# Side-chain changes in a minibinder against a Rotaria DUF4817 domain

A helical surface that presents arginine, glutamine, tyrosine and threonine side by side poses a mixed chemical problem. A binder must accommodate positive charge, replace the hydrogen bonds that polar groups make with water, and cover an aromatic ring. The target here, a DUF4817 domain-containing protein from Rotaria, has such a site, and the binder is a 94-residue minibinder. All structures and outcomes are computed, and none is measured by experiment.

Target sequence, possibly one domain of the full protein: MPRFLTIEQRIFILKQWWMSGKTLKTVNEAFQDEYPDDEIPARQTIYRLATKFDETGSVEDAPRSGRPTICFFDI

Starting binder sequence: SSLKDDIDDVIDNLKDVIATVRAGEPLNIYFAEDLAKEFKAVLNKASPDDLREIKGLVQELRAALAAAGPIKNKEVYQRLADKMDKAIEKRLSQ

Folding the sequences together gives this model.
């Protein structure tokens, strides 16, 4: 079953990532302390989340249909 | 951080990539860059026993990548694994 991270958990991970100077061990320890009943996310997952936020400003899983056709800045 | 911590981090990162590949999940390019840097930092300081452990994981990663279907950044990790294997082999031959 794929691991599910709530929006709250994603924001928590990003805060720890920035606060720790991108230190995976610190993020993992903080996540385990805050969410003791949840499995620590894979390190690749943390990197993907951080990269997506840097590129999109979002923590949500957005559908991708190519380029938005309604982007009036690109007419 | 200590040398032991740095070597353990390389080992843990290799295990994470292997698990990600086996799950068919996308691979991140910046993770590969950081893994390469971490590996370079320990390559000439690590003991032969530590290098043999890392080499085992590199070979496991190569096998997992070869068996996998399409995965984002697969070729980047294949090249990294090949370079790591060659560098360790050179170190161990001395």
């Amino acid at each position: 079953m794929p691991r599910f991270l709530t929006i709250e958990q994603r924001i928590f991970i990003l805060k720890q990532w920035w606060m720790s100077g991108k230190t995976l061990k610190t993020v993992n320890e903080a996540f385990q302390d805050e969410y003791p009943d949840d499995e620590i996310p894979a390190r690749q997952t943390i990197y993907r989340l951080a990269t997506k936020f840097d590129e999109t400003g979002s923590v949500e899983d957005a559908p991708r249909s190519g380029r938005p056709t309604i982007c009036f800045f690109d007419i | 951080s200590s040398l032991k911590d740095d070597i353990d981090d390389v080992i843990d990162n290799l295990k994470d990539v292997i698990a990600t590949v086996r799950a068919g999940e996308p691979l991140n390019i910046y993770f590969a860059e950081d893994l390469a840097k971490e590996f370079k930092a320990v390559l000439n300081k690590a003991s032969p026993d530590d290098l043999r452990e890392i080499k085992g994981l590199v070979q496991e990663l190569r096998a997992a990548l070869a068996a996998a279907g399409p995965i984002k950044n697969k070729e980047v990790y294949q090249r990294l694994a090949d370079k790591m294997d060659k560098a360790i082999e050179k170190r161990l031959s001395q």

In the starting model, binder helix 1 lies against target A42, R43 and Q44. The following loop reaches Q44, Y47, R48 and T51, helix 2 covers Y47, and helix 4 touches Q44. Each step mutates the parent, the best design so far, and is compared with it. Mutations always refer to the binder.

## 1. F31->Y

With F31->Y, predicted binding goes down sharply. In the parent, F31 on helix 2 packs against target R43, Q44 and Y47, whereas the variant has no reliable placement on the target. Tyrosine adds only a hydroxyl, which suggests a snug site with little room for an extra polar atom.

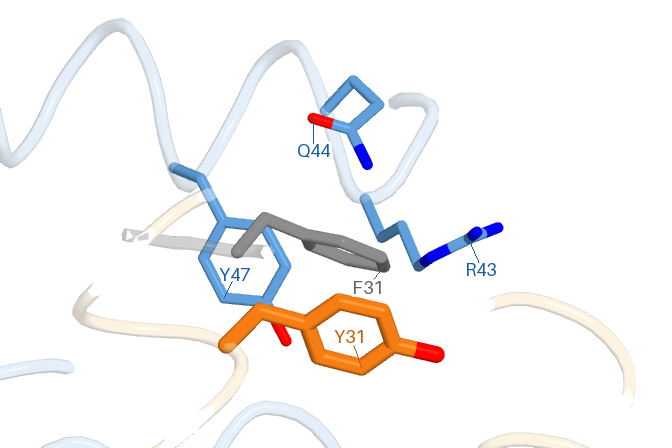
F31->Y beside target R43, Q44 and Y47, with the old side chain gray, the new one orange and target residues blue. The close-ups each come from a single predicted structure, whose polar contacts are dashed; the text goes by what most predictions agree on, which may be fewer bonds.

## 2. N13->T

Under N13->T, the predicted affinity moves far downward. N13 on helix 1 hydrogen-bonds to target R43, and with threonine the complex cannot be modelled with confidence. The shorter, branched side chain probably cannot put an oxygen where the asparagine amide meets the arginine.

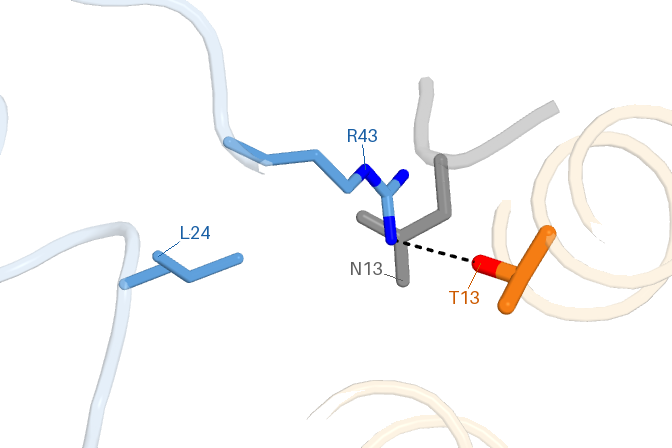
N13->T with target L24 and R43.

## 3. D34->K

Comparing D34->K with the parent, the advantage in predicted binding goes to the parent by a wide margin. D34 on helix 2 packs against target Y47 and hydrogen-bonds to it. The variant finds no dependable pose. Lysine cannot accept a hydrogen bond from the tyrosine hydroxyl, and its positive charge is likely unwelcome near this basic surface.

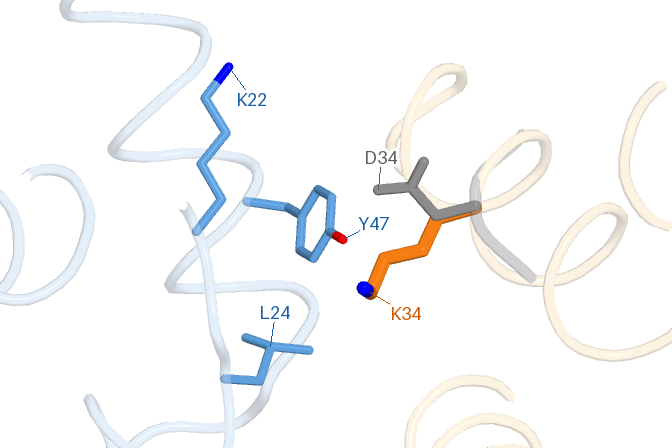
D34->K with target K22, L24 and Y47.

## 4. D9->E

With D9->E, predicted binding goes up. Both aspartate and glutamate form a salt bridge from helix 1 to target R43, so the type of contact does not explain the gain. The extra methylene may let the carboxylate meet the arginine with better geometry. This variant becomes the parent.

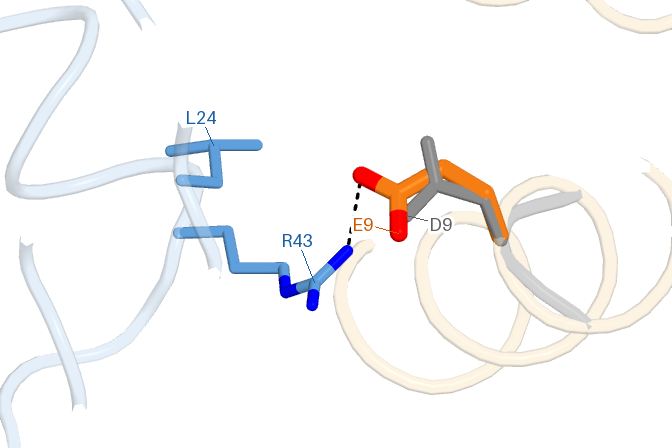
D9->E with target L24 and R43.

## 5. F31->L

Under F31->L, the computed affinity falls steeply. The phenyl ring lies against target R43, Q44 and Y47, and leucine leaves the binding mode uncertain. Leucine is hydrophobic but smaller and not flat, so hydrophobicity alone appears insufficient here.

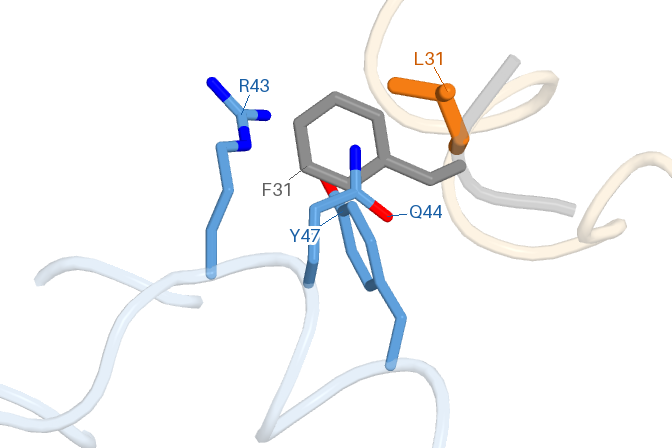
F31->L with target R43, Q44 and Y47.

## 6. P26->E and A32->K

Between the parent and the variant with P26->E and A32->K, predicted binding favors the parent. Loop residue P26 packs on target R48 and hydrogen-bonds to it through the binder backbone, while A32 on helix 2 only grazes target F72. The variant adopts a different pose in which neither new residue keeps a steady contact. Losing proline may loosen the loop, but the two effects cannot be separated.

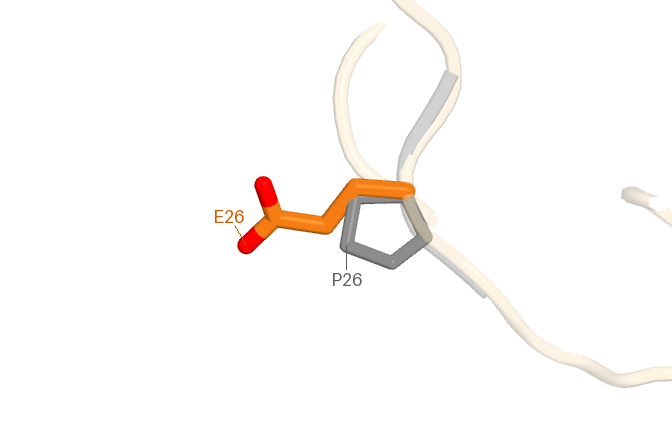
P26->E, with no target residue near enough to be drawn.

## 7. E9->W

With E9->W, predicted binding drops greatly. Tryptophan cannot form the salt bridge that E9 makes with target R43, and no credible pose emerges. An indole can stack on arginine, but this position seems to call for negative charge.

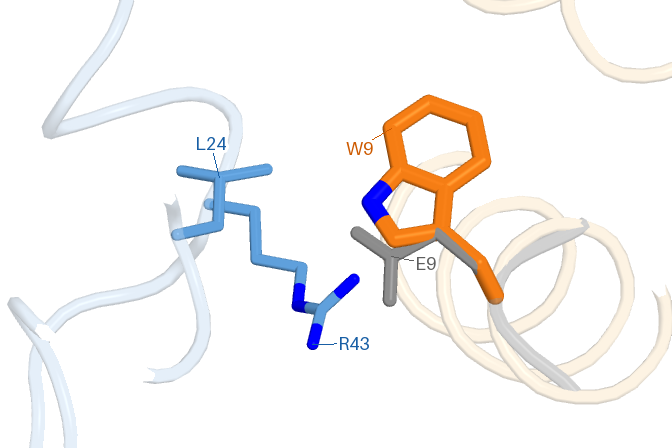
E9->W with target L24 and R43.

## 8. N28->D and K40->N

Under N28->D and K40->N, the predicted affinity moves upward. In the loop, D28 retains the contacts N28 makes with target Q44 (a hydrogen bond from the binder backbone), T51 (a hydrogen bond) and Y47 (packing). It gives up a hydrogen bond to the Y47 backbone and gains packing on R48.

On helix 2, K40 hydrogen-bonds to the backbone of target D74, whereas N40 has no persistent partner. The pose shifts, and binder E33 and F39 leave F72 and I75 near the target's C terminus. Both mutations make the binder more negative, which plausibly suits the arginines, but neither can be credited alone. Both are carried forward in the new parent.

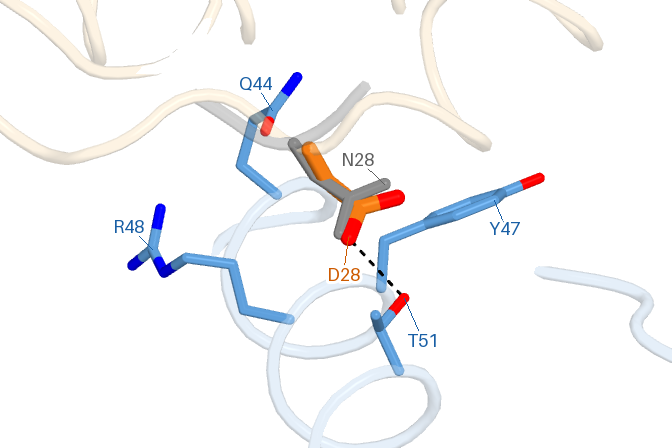
N28->D with target Q44, Y47, R48 and T51.

## 9. E25->M

Set against E25->M, the parent holds a large advantage in predicted binding. The salt bridge from loop residue E25 to target R48 becomes a packing contact. The pose shifts, with binder A32 and A36 now resting on target F73, and binder E33 on target C71. These hydrophobic contacts apparently do not make up for the lost charge pair.

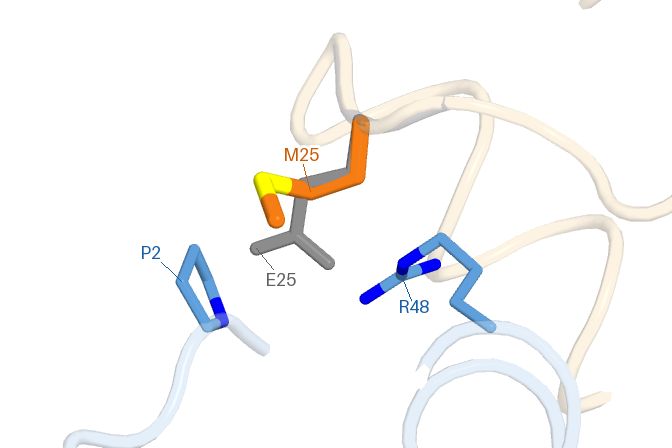
E25->M with target P2 and R48.

## 10. D12->Y

With D12->Y, predicted binding goes far down. D12 on helix 1 forms a salt bridge with target R43 in the starting design but makes only marginal contact in this parent. The variant nonetheless lacks a trustworthy pose, which so light a contact does not explain. Lost negative charge or added bulk could be responsible.

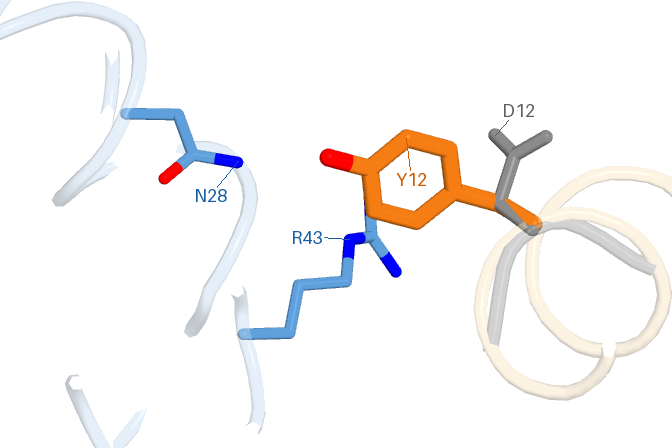
D12->Y with the target's N28 and R43.

## 11. P26->V and Y77->S

Under P26->V and Y77->S, the expected affinity declines steeply. In the parent, P26 holds target R48 by packing and a backbone hydrogen bond, and Y77 on helix 4 hydrogen-bonds to target Q44. The variant cannot be placed reliably. Valine lacks proline's backbone constraint and serine lacks tyrosine's reach, so either change could account for the loss.

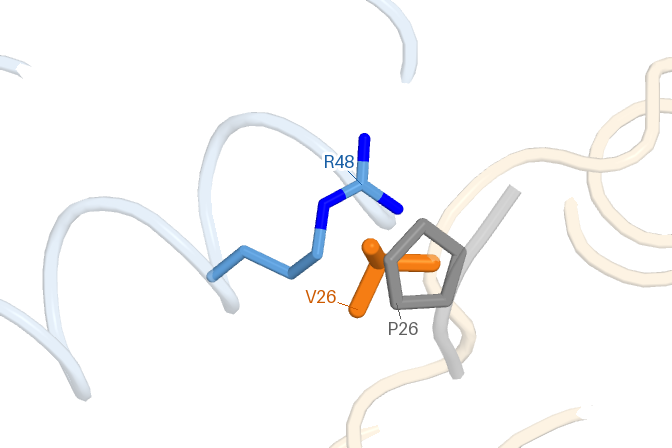
P26->V with target R48.

## 12. N13->Q and D28->F

For N13->Q and D28->F, the comparison of predicted binding strongly favors the parent. Q13 only brushes target R43, where N13 makes a hydrogen bond. F28 packs against target Q44, Y47, R48 and T51 but loses the hydrogen bonds that D28 makes to Q44 and T51.

In the shifted pose, binder D12 and D16 form salt bridges with R43, and binder Y30 meets target W17. However, D16 loses its packing on A42 and R43 and its bond to the R43 backbone. The new contacts seem a poor exchange for well-placed hydrogen bonds, although the share of each mutation is unknown.

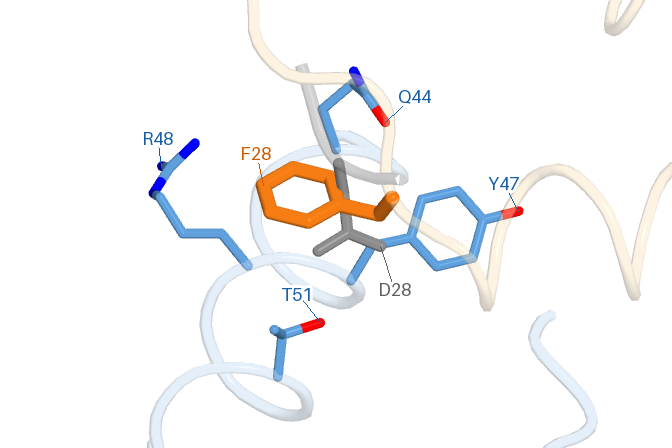
D28->F with target Q44, Y47, R48 and T51.

## 13. E9->D and V76->I

With E9->D and V76->I, predicted binding goes down. D9 keeps the salt bridge to target R43, and binder D12 gains one as well. Position 76 on helix 4 has no steady target contact as either valine or isoleucine. The result agrees with the preference for glutamate in step 4, though an indirect effect of I76 is possible.

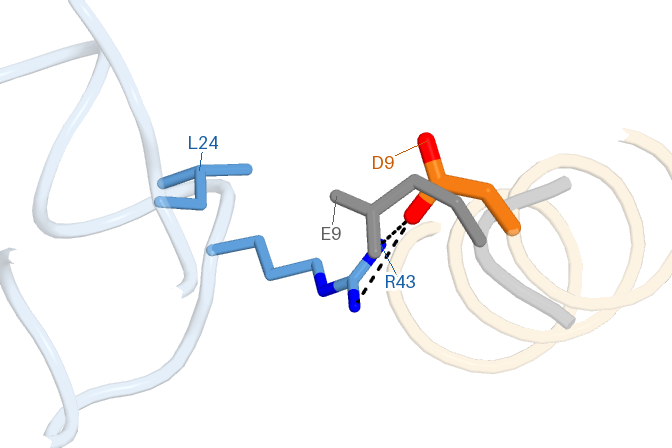
E9->D with target L24 and R43.

## 14. D16->Q

Under D16->Q, the modelled affinity moves sharply downward. D16 on helix 1 packs on target A42 and R43 and hydrogen-bonds to the backbone of R43 and Q44. Glutamine yields no convincing complex. A short carboxylate is well suited to backbone NH groups exposed at the start of a helix, and a longer, neutral amide probably cannot take over that role.

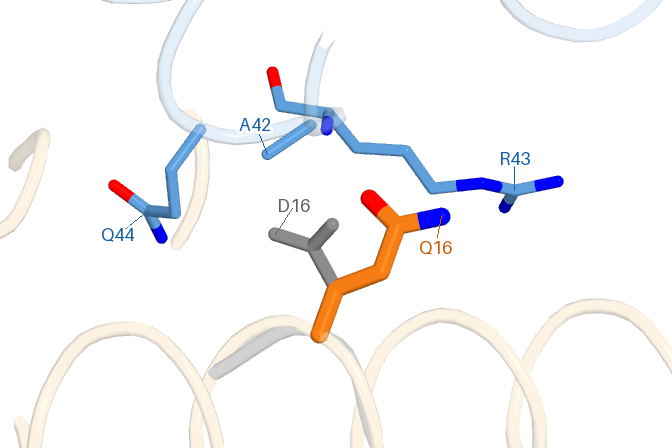
D16->Q with target A42, R43 and Q44.

## 15. D28->N and F31->Q

Against the variant with D28->N and F31->Q, the parent is far ahead in predicted binding. N28 keeps the contacts with target Y47 and T51 and regains the bond to the Y47 backbone, but loses those with Q44 and R48. Q31 hydrogen-bonds to Q44 and touches Y47, without the packing of F31 on R43 and Q44.

The pose shifts, and binder S1 gains a hydrogen bond to target K25 and binder D12 a salt bridge to R43. Binder N13 merely packs on R43, and D16 loses its hold on A42 and the R43 backbone. Steps 1 and 5 make the loss of F31 a likely contributor, but this pair does not isolate it.

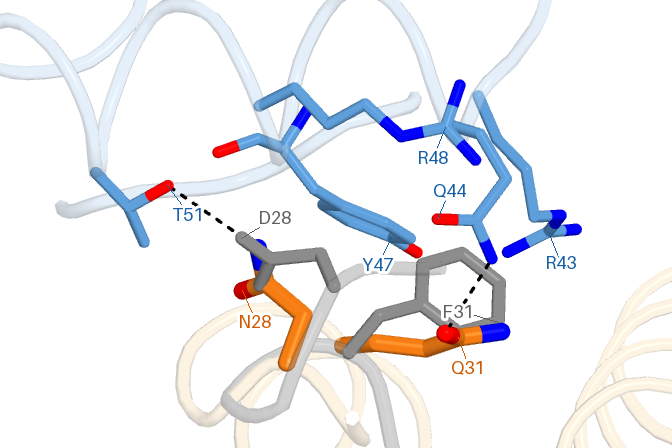
D28->N and F31->Q with target R43, Q44, Y47, R48 and T51.

## 16. F31->M

With F31->M, predicted binding falls substantially. The ring that packs on target R43, Q44 and Y47 gives way to a flexible chain, and the pose becomes uncertain. Methionine is similarly hydrophobic but presumably cannot supply the same rigid, flat face.

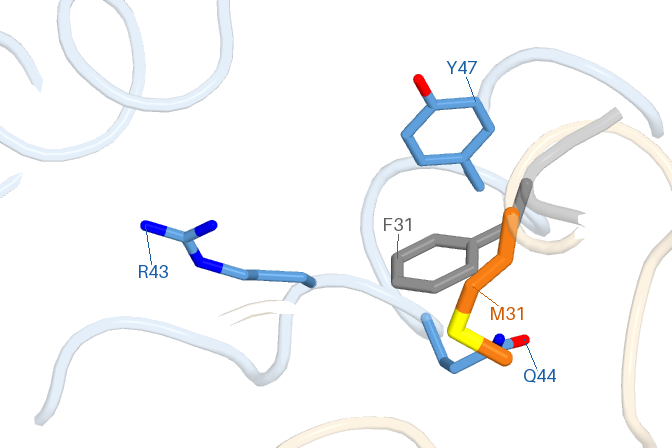
F31->M with target R43, Q44 and Y47.

## 17. F31->L

Under F31->L, now in the parent carrying D28 and N40, the predicted affinity moves far downward. As in step 5, no reliable pose replaces the one in which F31 packs on target R43, Q44 and Y47. The intervening mutations do not appear to relax the need for the ring.

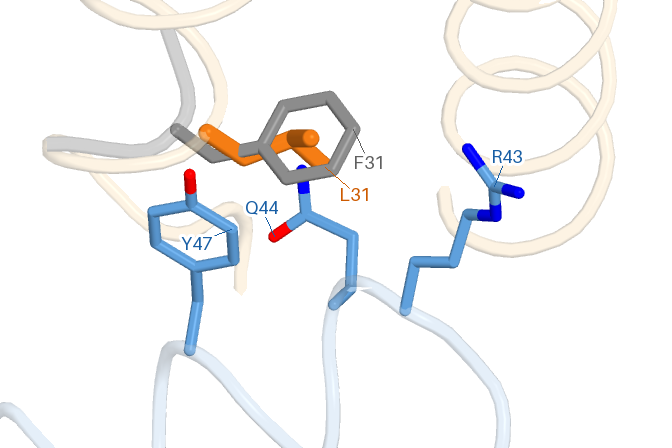
F31->L with target R43, Q44 and Y47.

## 18. D16->Y

Comparing D16->Y with the parent, predicted binding gives the parent a large advantage. D16 sits against target A42 and bonds to the backbone of R43 and Q44, while the tyrosine variant has no well-defined placement. Like glutamine, tyrosine is larger and uncharged, supporting the inference that this spot needs a compact acid.

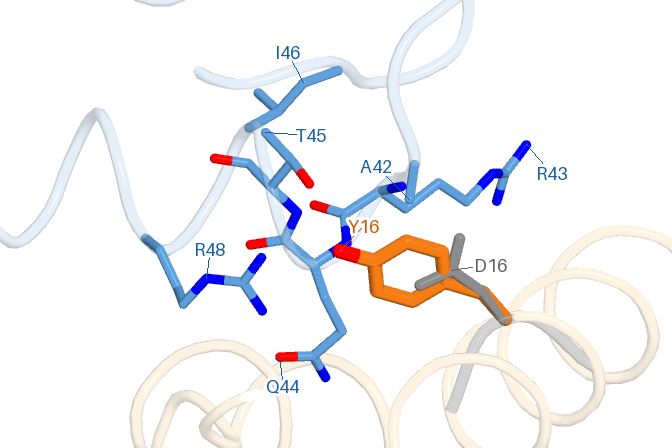
D16->Y with target A42, R43, Q44, T45, I46 and R48.

## The final design

The best design overall is the variant from step 8, which carries D9->E, N28->D and K40->N. Its predicted binding is far better than that of the starting design, and its interface is modelled with confidence.

Final binder sequence: SSLKDDIDEVIDNLKDVIATVRAGEPLDIYFAEDLAKEFNAVLNKASPDDLREIKGLVQELRAALAAAGPIKNKEVYQRLADKMDKAIEKRLSQ

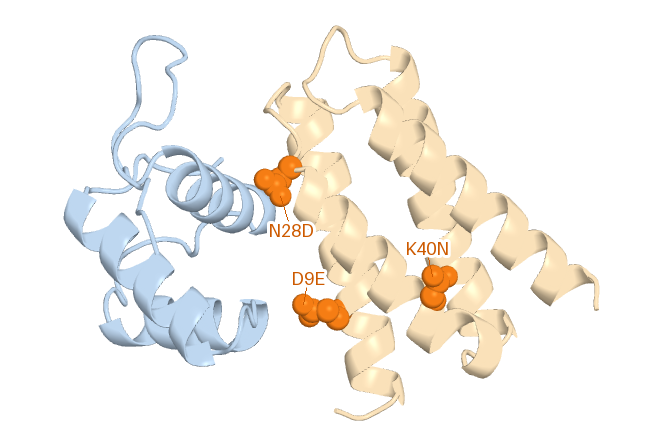
The final complex, with the target pale blue, the binder pale orange and the side chains that differ from the start as orange spheres.

## What the target wants from a binder

The predictions favor acidic partners for both target arginines: glutamate at binder position 9 for R43, ahead of aspartate, and glutamate at 25 for R48. They also favor precisely sized hydrogen-bonding groups, with N13 on R43, D16 on the backbone of R43 and Q44, and D34 on Y47. Among these polar contacts, F31 packs against R43, Q44 and Y47, and no tested replacement matches its plain phenyl ring.

In the loop, the favored design has P26 against R48 and D28 bonded to Q44 and T51, and Y77 on helix 4 also bonds to Q44. The evidence for these three comes only from paired mutations. Binder T20 packs on Q44 and Y30 on Y47 and T51, but neither is varied.

The predictions disfavor replacing the acids at 9, 12, 16, 25 and 34 with neutral, bulky or positive side chains, changing the length of N13, and altering F31 even conservatively. They give little reason to pursue the target's C-terminal tail or extra salt bridges at the expense of the contacts along the helix from R43 to T51.